# Mutations in a minibinder against a Desulfovibrio AIG2-like protein

The target was the gamma-glutamylcyclotransferase AIG2-like domain-containing protein from Desulfovibrio.

Target sequence: MMREPLLKVYGHVYPISDAFYADLDAACADALADDADEPVLCREGDMARVSFEGVYFPVDDVLAALARHLRPEHQGKLDVLDLENWRLTRHLFDQGRIRSSSAPLNNVLDYSGH

Starting binder sequence: MSLLEQMEELEEKMAGYVAMIDEAEREYAGDPERLKELKREIAEGLFEVMREYNRVEGAYIRYYKRNQ

In silico complex, binder last:
Amino acid sequence: MMREPLLKVYGHVYPISDAFYADLDAACADALADDADEPVLCREGDMARVSFEGVYFPVDDVLAALARHLRPEHQGKLDVLDLENWRLTRHLFDQGRIRSSSAPLNNVLDYSGH
Amino acid sequence: MSLLEQMEELEEKMAGYVAMIDEAEREYAGDPERLKELKREIAEGLFEVMREYNRVEGAYIRYYKRNQ
């Protein structure tokens, strides 16, 4: 069987500026999504959303872009779901910094704030 | 339905998928190949819910937490 998507990335950041969005867009450019018709990054007013399913996502470049722009007022996250290794890595934006943690996918609700 | 209610409903769906994974791990502990296949099937449903949760959570932050 040909390869199925083993990597999914879902995230959002608020508020977004034109410069911040442009850096995120550039960082996402090398993503290899399975569905070329579905945008990996989109903007909904003053919020940016990442939605990726595929074989490669440039997580380090996106985290670097976030690190350049995040301020204490920013809220959001970037979740990296690795089906091959059965892991969720959650990158939370907190006080202008990125706080990362990883756990098995069984623990998805432990990160929702419940 | 409010955004908060939508998030709560999606969290219930995620809890359901997690319960299915936990049950599969107990039931198929002796059959690792079958367990891997079953977990992958359940995970596709879980991921669909997580994708929608990401959309709704972002909208919630945009509209409600900024104005508090």

All structures and binding effects described here were predicted by computation, and none was measured.

## Trial 1: p.Lys39Leu, p.Arg40Leu, p.Arg51Thr and p.Arg62Tyr

These four mutations greatly reduced predicted binding relative to the template, the best design so far and initially the starting binder. All lay in the binder's second helix. The leucines preserved contacts with target Trp86 and Leu83. Thr51 hydrogen-bonded to target Tyr10 and Glu53 but could not replace arginine's salt bridge to Glu53. Tyr62 lay against target Glu44 and Met47, giving up Tyr14, a hydrogen bond to the Glu44 backbone and a salt bridge to Asp46. Removing positive charge near acidic residues may have been costly, and the template was kept.

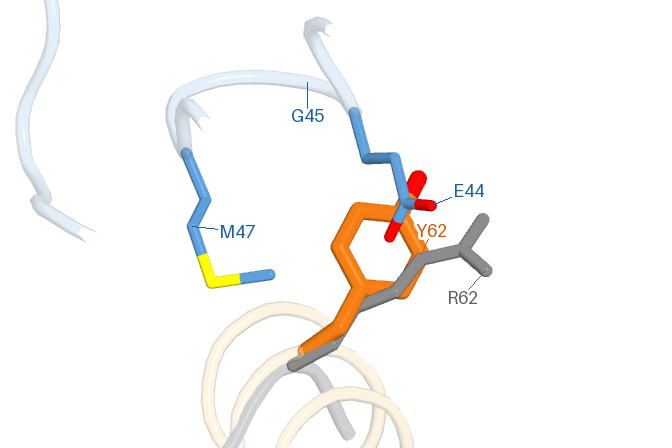
The p.Arg62Tyr site near target Glu44 and Met47, with the old binder laid onto the new pose, the old side chain gray, the new one orange and target residues blue. Throughout, dashed lines are the polar contacts of just the one model drawn; some don't hold up in repeat predictions, and the text doesn't count them.

## Trial 2: p.Arg55Glu, p.Gly58Thr and p.Arg62Met

Computed binding went down sharply with this set, which was discarded. On helix 2, Glu55 only grazed target Arg49, where arginine had rested, although Thr58 now reached that residue. Met62 met target Met47 but lacked the charged, hydrogen-bonding tip that had engaged Asp46 and the Glu44 backbone. Binder Asn54 also lost its hold on target Gly11. The added packing apparently did not compensate for these polar contacts.

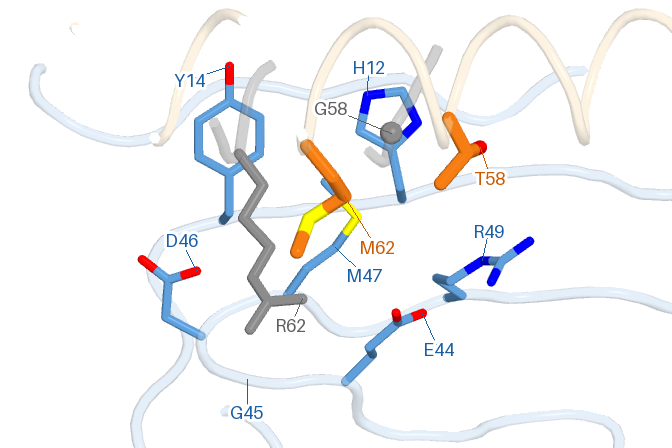
The p.Arg62Met and p.Gly58Thr sites, with target Tyr14, Asp46, Met47 and Arg49.

## Trial 3: p.Glu11Gln, p.Arg40Lys, p.Arg55Leu and p.Ala59Pro

Predicted binding was much reduced, and the template stood. In helix 1, Glu11 had contacted target Leu109 and hydrogen-bonded to His114, whereas Gln11 merely brushed Leu109 and Ser112. In helix 2, Lys40 lost target Leu83, and Leu55 engaged target Arg49 through a backbone hydrogen bond. Proline cannot donate a helical hydrogen bond, so Pro59 may have distorted the helix, consistent with nearby binder Ile61 leaving target Tyr14.

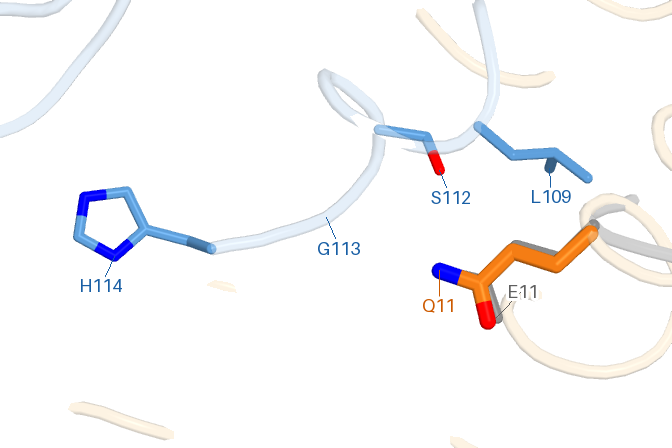
The p.Glu11Gln site, with target Leu109, Ser112 and His114.

## Trial 4: p.Lys39Leu, p.Arg51Thr and p.Ala59Val

This combination drove computed binding far down and was dropped. No reliable pose was obtained, so the new contacts were unknown. In the template, Lys39 lay against target Trp86, Arg51 paired with target Glu53, and Ala59 was at the edge of the interface. The first two mutations had also appeared in trial 1, which cast suspicion on them without separating their effects.

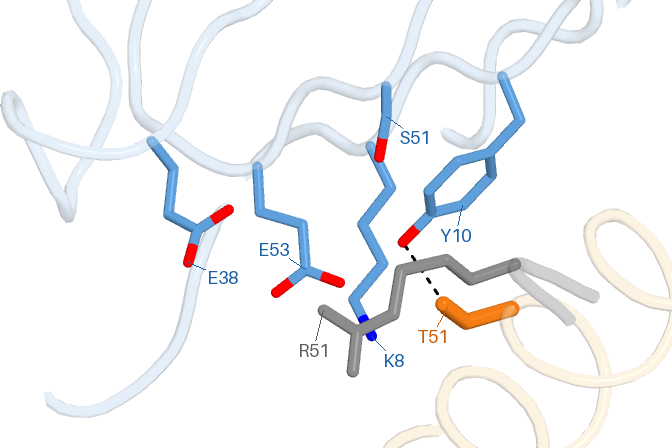
The p.Arg51Thr site, with target Tyr10, Ser51 and Glu53.

## Trial 5: p.Lys39Val, p.Glu44Phe and p.Leu46Ile

The three mutations caused a large reduction in predicted binding and were not retained. The binder could not be placed with confidence. Its original residues had contacted target Trp86, Lys8 and Val108, respectively, with Glu44 forming a salt bridge that phenylalanine could not supply. Valine and isoleucine branch close to the backbone and favor helices less than the residues they replaced, which may also have weakened helix 2.

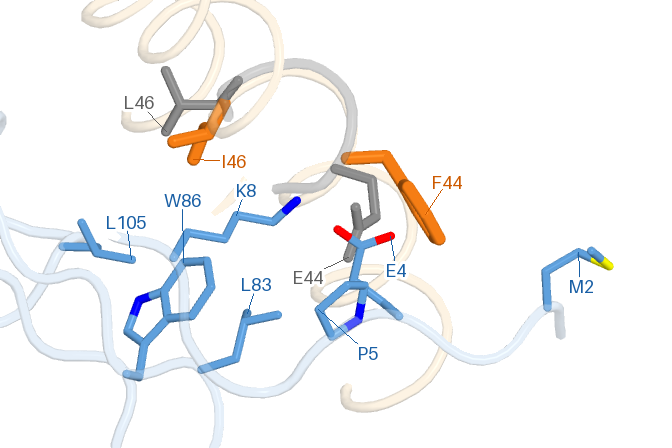
The p.Glu44Phe and p.Leu46Ile sites, with target Lys8, Leu83, Trp86 and Leu105.

## Trial 6: p.Gly58Leu and p.Ile61Leu

With these two leucines near the end of helix 2, computed binding went down steeply, and the template remained. Leu58 reached target His12, Met47 and Arg49, where glycine had made little contact. Leu61 met target His12 in place of Tyr14 and Gln75. Binder Asn54 meanwhile lost its hydrogen bond to the target Gly11 backbone, suggesting that bulk at position 58 may have displaced the helix.

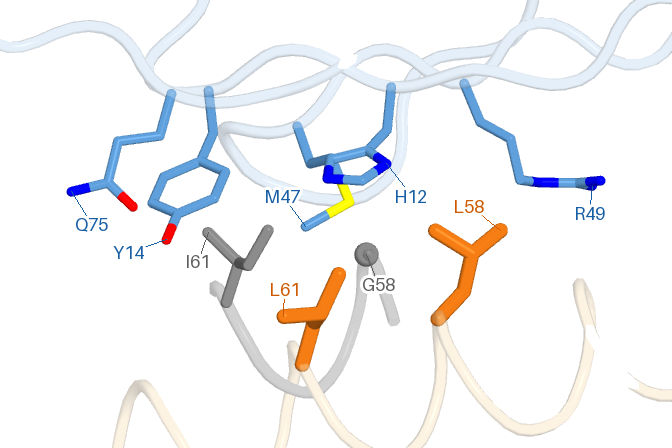
The p.Gly58Leu and p.Ile61Leu sites, with target His12, Tyr14, Met47, Arg49 and Gln75.

## Trial 7: p.Lys36Arg and p.Arg51Lys

Predicted binding was improved by this pair of helix 2 mutations, and the variant became the template. Position 36 had no stable contact with the target before or after. Lys51, like arginine, lay against target Tyr10 and formed a salt bridge with Glu53, its aliphatic stem suiting the ring and its charged tip the carboxylate. The contacts did not explain the gain.

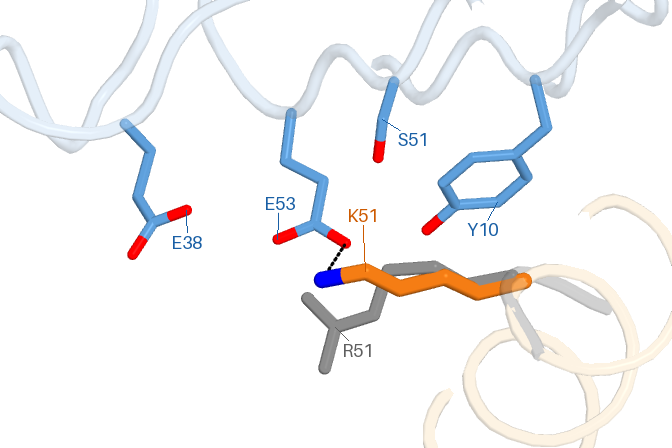
The p.Arg51Lys site, with target Tyr10 and Glu53.

## Trial 8: p.Val18Ile, p.Arg36Ala, p.Phe47Leu and p.Asn54Asp

Computed binding went up, and all four mutations were carried forward. In helix 1, Ile18 extended valine's contact with target Asn106 to Val108 and Leu109. In helix 2, Ala36 remained away from the target, while Leu47 kept target Lys8, Leu81 and Leu83 but no longer reached Leu105. Asp54 stayed against target Tyr10 and Gly11, kept a hydrogen bond to His12 and added a salt bridge to Lys77. That charge pairing was a plausible contributor, although it was not tested alone.

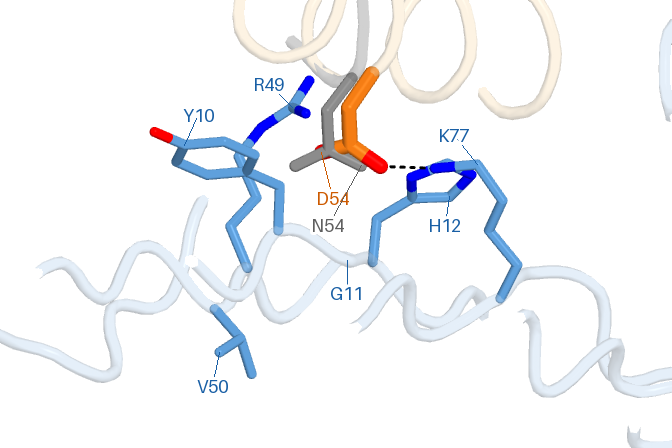
The p.Asn54Asp site, with target Tyr10, Gly11, His12 and Lys77.

## Trial 9: p.Asp22Glu, p.Arg40Leu and p.Leu47Thr

These mutations improved predicted binding and were adopted into the template. Glu22, in helix 1, only skimmed target Asn106, to which aspartate had hydrogen-bonded. Leu40 made a hydrophobic contact with target Leu6, which arginine had hardly reached. Thr47 retained target Lys8, Leu81 and Leu83 and added a hydrogen bond to Lys8, so its methyl and hydroxyl groups seemed to suit this mixed surface. Binder Leu46 and Met50 also gained contact with target Leu105. Because p.Arg40Leu had been part of trial 1, its value could not be judged apart from its companions.

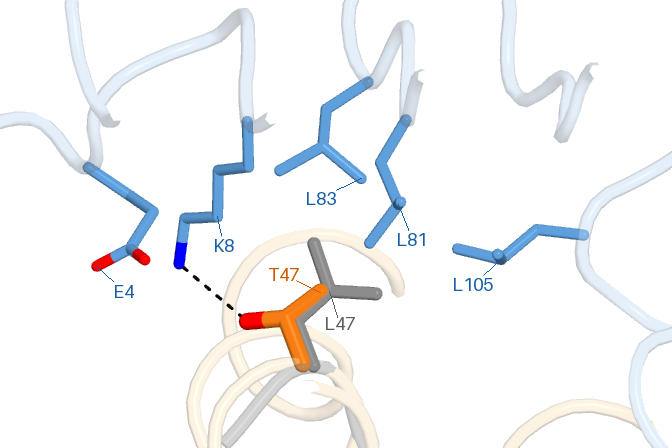
The p.Leu47Thr site, with target Lys8, Leu81, Leu83 and Leu105.

## Trial 10: p.Met7Ala, p.Thr47Ser, p.Lys51Asn and p.Asp54Arg

A large drop in computed binding followed, and the set was rejected. No dependable pose emerged, leaving only the template's contacts for interpretation. Met7 had made no lasting contact. Ser47 lacked threonine's methyl group beside target Leu81 and Leu83, Asn51 removed the charge paired with target Glu53, and Arg54 put a positive charge where aspartate had bridged to target Lys77. Any of these central changes could have contributed.

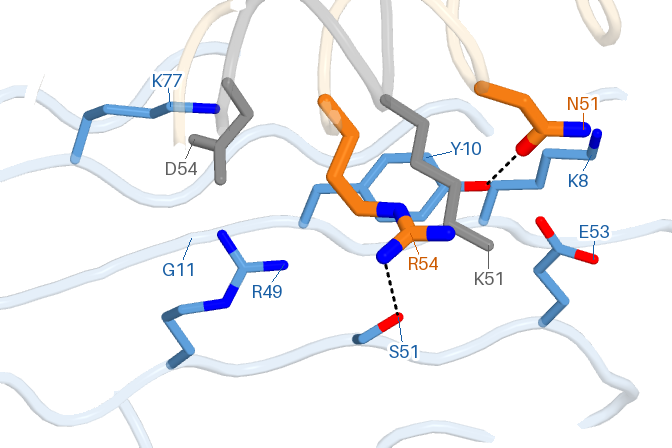
The p.Asp54Arg and p.Lys51Asn sites, with target Tyr10, Gly11, Glu53 and Lys77.

## Trial 11: p.Leu40Val, p.Glu44Asn, p.Asp54Gln and p.Arg62Glu

Predicted binding was strongly reduced, so the template was retained. Val40 contacted target Met2 instead of Leu6. Asn44 removed a like-charge approach to target Glu4 and hydrogen-bonded to Lys8. Gln54 formed hydrogen bonds with target Asp79 and the Tyr10 and Gly11 backbone, but lost the Lys77 salt bridge. Glu62 kept target Tyr14 while losing the Asp46 salt bridge and the bond to the target Glu44 backbone. The new hydrogen bonds apparently did not offset the lost charge pairs and binder Thr47's separation from target Leu81 and Leu83.

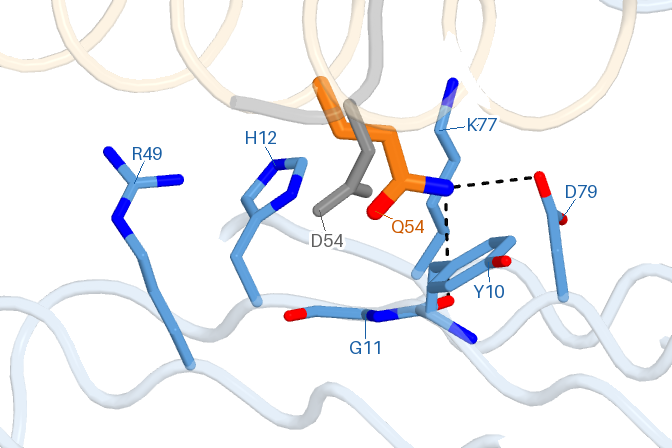
The p.Asp54Gln site, with target Tyr10, Gly11, Lys77 and Asp79.

## Trial 12: p.Ala43Leu, p.Gly58Asp and p.Ala59Tyr

Computed binding went down substantially for this variant, which was set aside. Leu43 added target Leu83 to alanine's contact with Trp86, but neighboring binder Leu40 and Leu46 lost target Leu6 and Leu105. The larger side chain may have held helix 2 away from that surface. Asp58, like glycine, made only marginal contacts with target His12, Met47 and Arg49, and Tyr59 found no consistent partner.

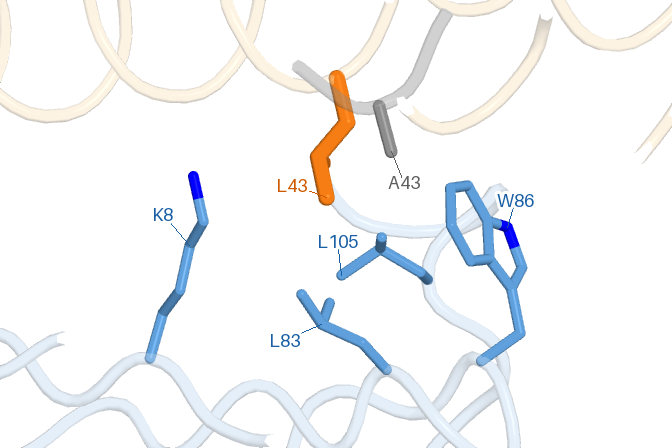
The p.Ala43Leu site, with target Leu83, Trp86 and Leu105.

## Trial 13: p.Leu46Val and p.Ala59Gln

The pair reduced predicted binding and was not kept. Val46 still touched target Leu105, and Gln59 remained peripheral, brushing target Met47 rather than Arg49. However, binder Thr47 lost target Leu83, Met50 lost target Leu105, and Lys51 lost its salt bridge to target Glu53. Shortening residue 46 may have shifted the middle of helix 2, despite some new contacts farther along it.

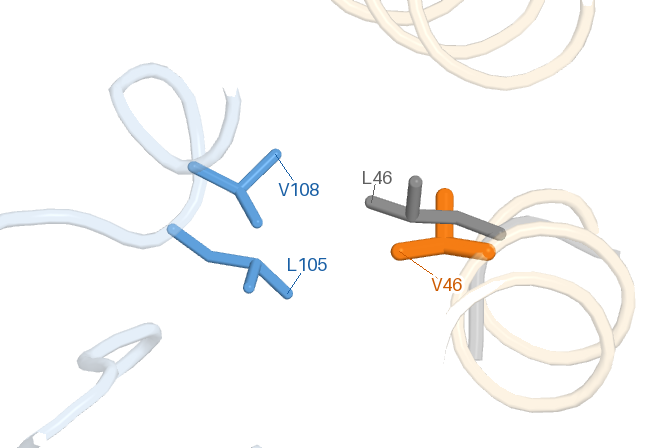
The p.Leu46Val site, with target Leu105 and Val108.

## Trial 14: p.Ile18Val and p.Glu37Ala

Predicted binding was essentially unchanged, and the template was left as it was. Val18 kept target Asn106 but lost Val108, while position 37 had no regular target contact in either form. The extra reach of isoleucine therefore appeared dispensable here, suggesting that it was not the main source of the gain in trial 8.

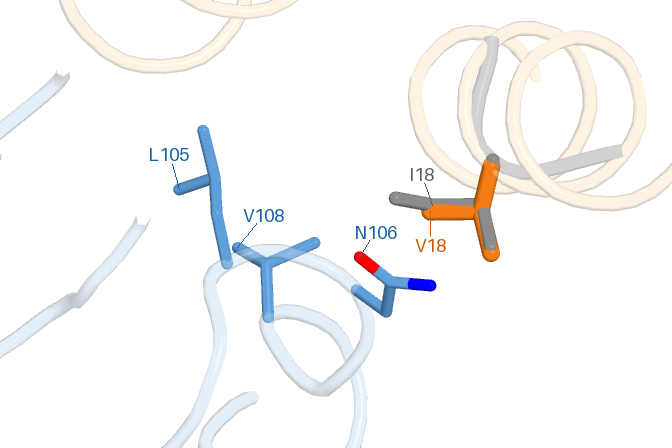
The p.Ile18Val site, with target Asn106 and Val108.

## Trial 15: p.Glu25Arg, p.Lys39Val, p.Ala59Val and p.Arg62Lys

These mutations sent computed binding far down and were discarded. The pose was too uncertain to assign contacts. In the template, Glu25 hydrogen-bonded to target Asn106, Lys39 rested on target Trp86, and Ala59 was peripheral. Lys62 preserved the charge that paired with target Asp46, but might not have reproduced arginine's backbone hydrogen bond. The two valines may also have destabilized helix 2.

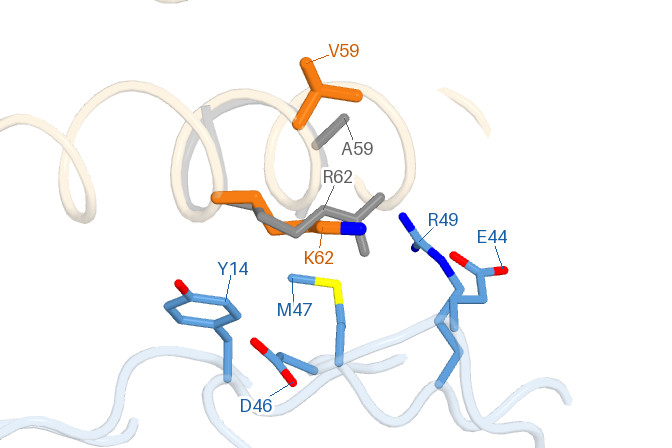
The p.Arg62Lys and p.Ala59Val sites, with target Tyr14, Glu44, Asp46 and Arg49.

## Trial 16: p.Glu11Arg, p.Glu22Ala, p.Glu25Trp and p.Glu44Arg

Replacing these four glutamates reduced predicted binding, and the template stood. Arg11 kept target Leu109 and added a hydrogen bond to its backbone, while Arg44 lay against target Glu4 without the former like-charge conflict. Neither Ala22 nor Trp25 held a target contact, so the hydrogen bond from Glu25 to target Asn106 disappeared. Binder Ile18 also left Asn106. Weaker anchoring of helix 1 there may have outweighed the favorable changes.

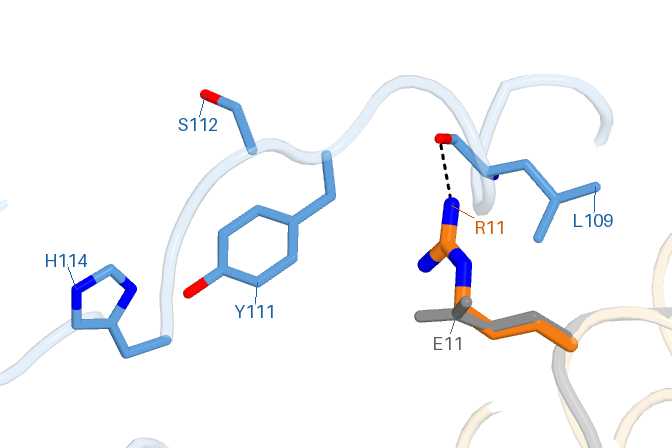
The p.Glu11Arg site, with target Leu109, Ser112 and His114.

## Trial 17: p.Leu4His, p.Glu57Thr and p.Ile61Ala

Computed binding went down markedly, and none of the three was retained. Position 4 stayed clear of the target. Glu57 had lain against target His12 and formed a salt bridge with Lys77, both of which the shorter, neutral threonine hardly reached. Ala61 kept target Gln75 but lost Tyr14. Helix 1 also shifted its contacts away from target Leu109. Length and charge near the end of helix 2 probably mattered.

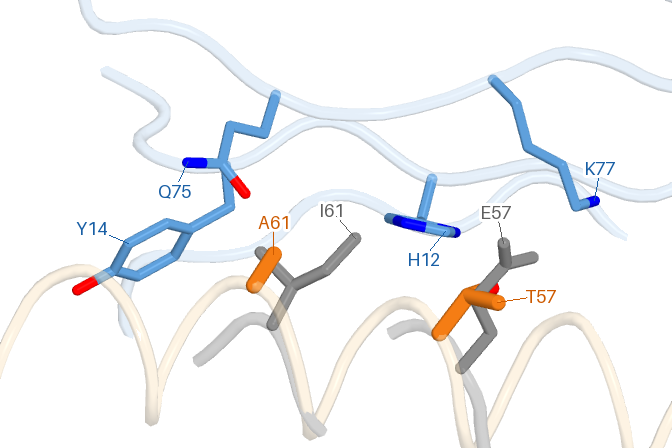
The p.Ile61Ala and p.Glu57Thr sites, with target His12, Tyr14, Gln75 and Lys77.

## Trial 18: p.Leu4Met and p.Glu44Asp

This pair left predicted binding about the same and did not replace the template. Met4 made only a glancing contact with target His114. Asp44, like glutamate, sat against target Glu4 with the like charges close together, consistent with the neutral outcome.

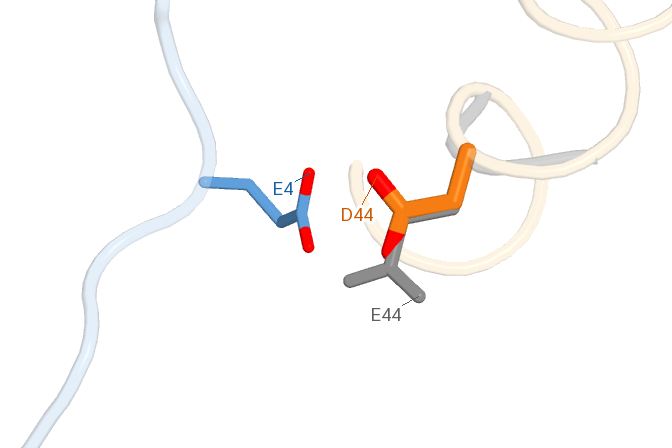
The p.Glu44Asp site, with target Glu4.

## Final design

The best design came from trial 9, and its predicted binding was greatly improved over the start, with a confidently modelled interface. Its net mutations were p.Val18Ile, p.Asp22Glu, p.Lys36Ala, p.Arg40Leu, p.Phe47Thr, p.Arg51Lys and p.Asn54Asp.

Final binder sequence: MSLLEQMEELEEKMAGYIAMIEEAEREYAGDPERLAELKLEIAEGLTEVMKEYDRVEGAYIRYYKRNQ

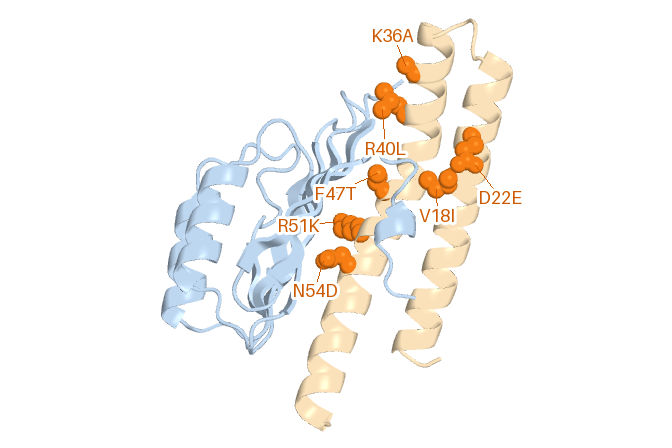
The whole final complex, with the target pale blue, the binder pale orange and side chains that differ from the start as orange spheres.

## What the predictions favored

Helix 2 carried most of the interface, although the grouped mutations made individual preferences inferences. The predictions favored a positive residue at binder position 51 for target Glu53, acidic residues at 54 and 57 for target Lys77, and arginine at 62 for target Asp46 and the Glu44 backbone. Binder Leu40, Leu46 and Met50 covered hydrophobic surface formed by target Leu6, Leu81, Leu88, Leu105 and Val108. Threonine at 47 suited the boundary between that surface and target Lys8. Lys39 and a small Ala43 met target Trp86, and Ile61 met target Tyr14 and Gln75.

On helix 1, the favored design placed Met14 against target Val108 and Leu109, Ile21 against target Trp86, and Glu25 in a hydrogen bond with target Asn106. Position 18 tolerated valine or isoleucine, and position 44 on helix 2 tolerated either acid.

The predictions disfavored sets that removed or reversed the paired charges at 51, 54, 57 and 62, enlarged the small residues at 43, 58 or 59, shortened Leu46 or Ile61, or put proline or valine into helix 2. Additional local contacts did not ensure better computed binding when established ones were lost.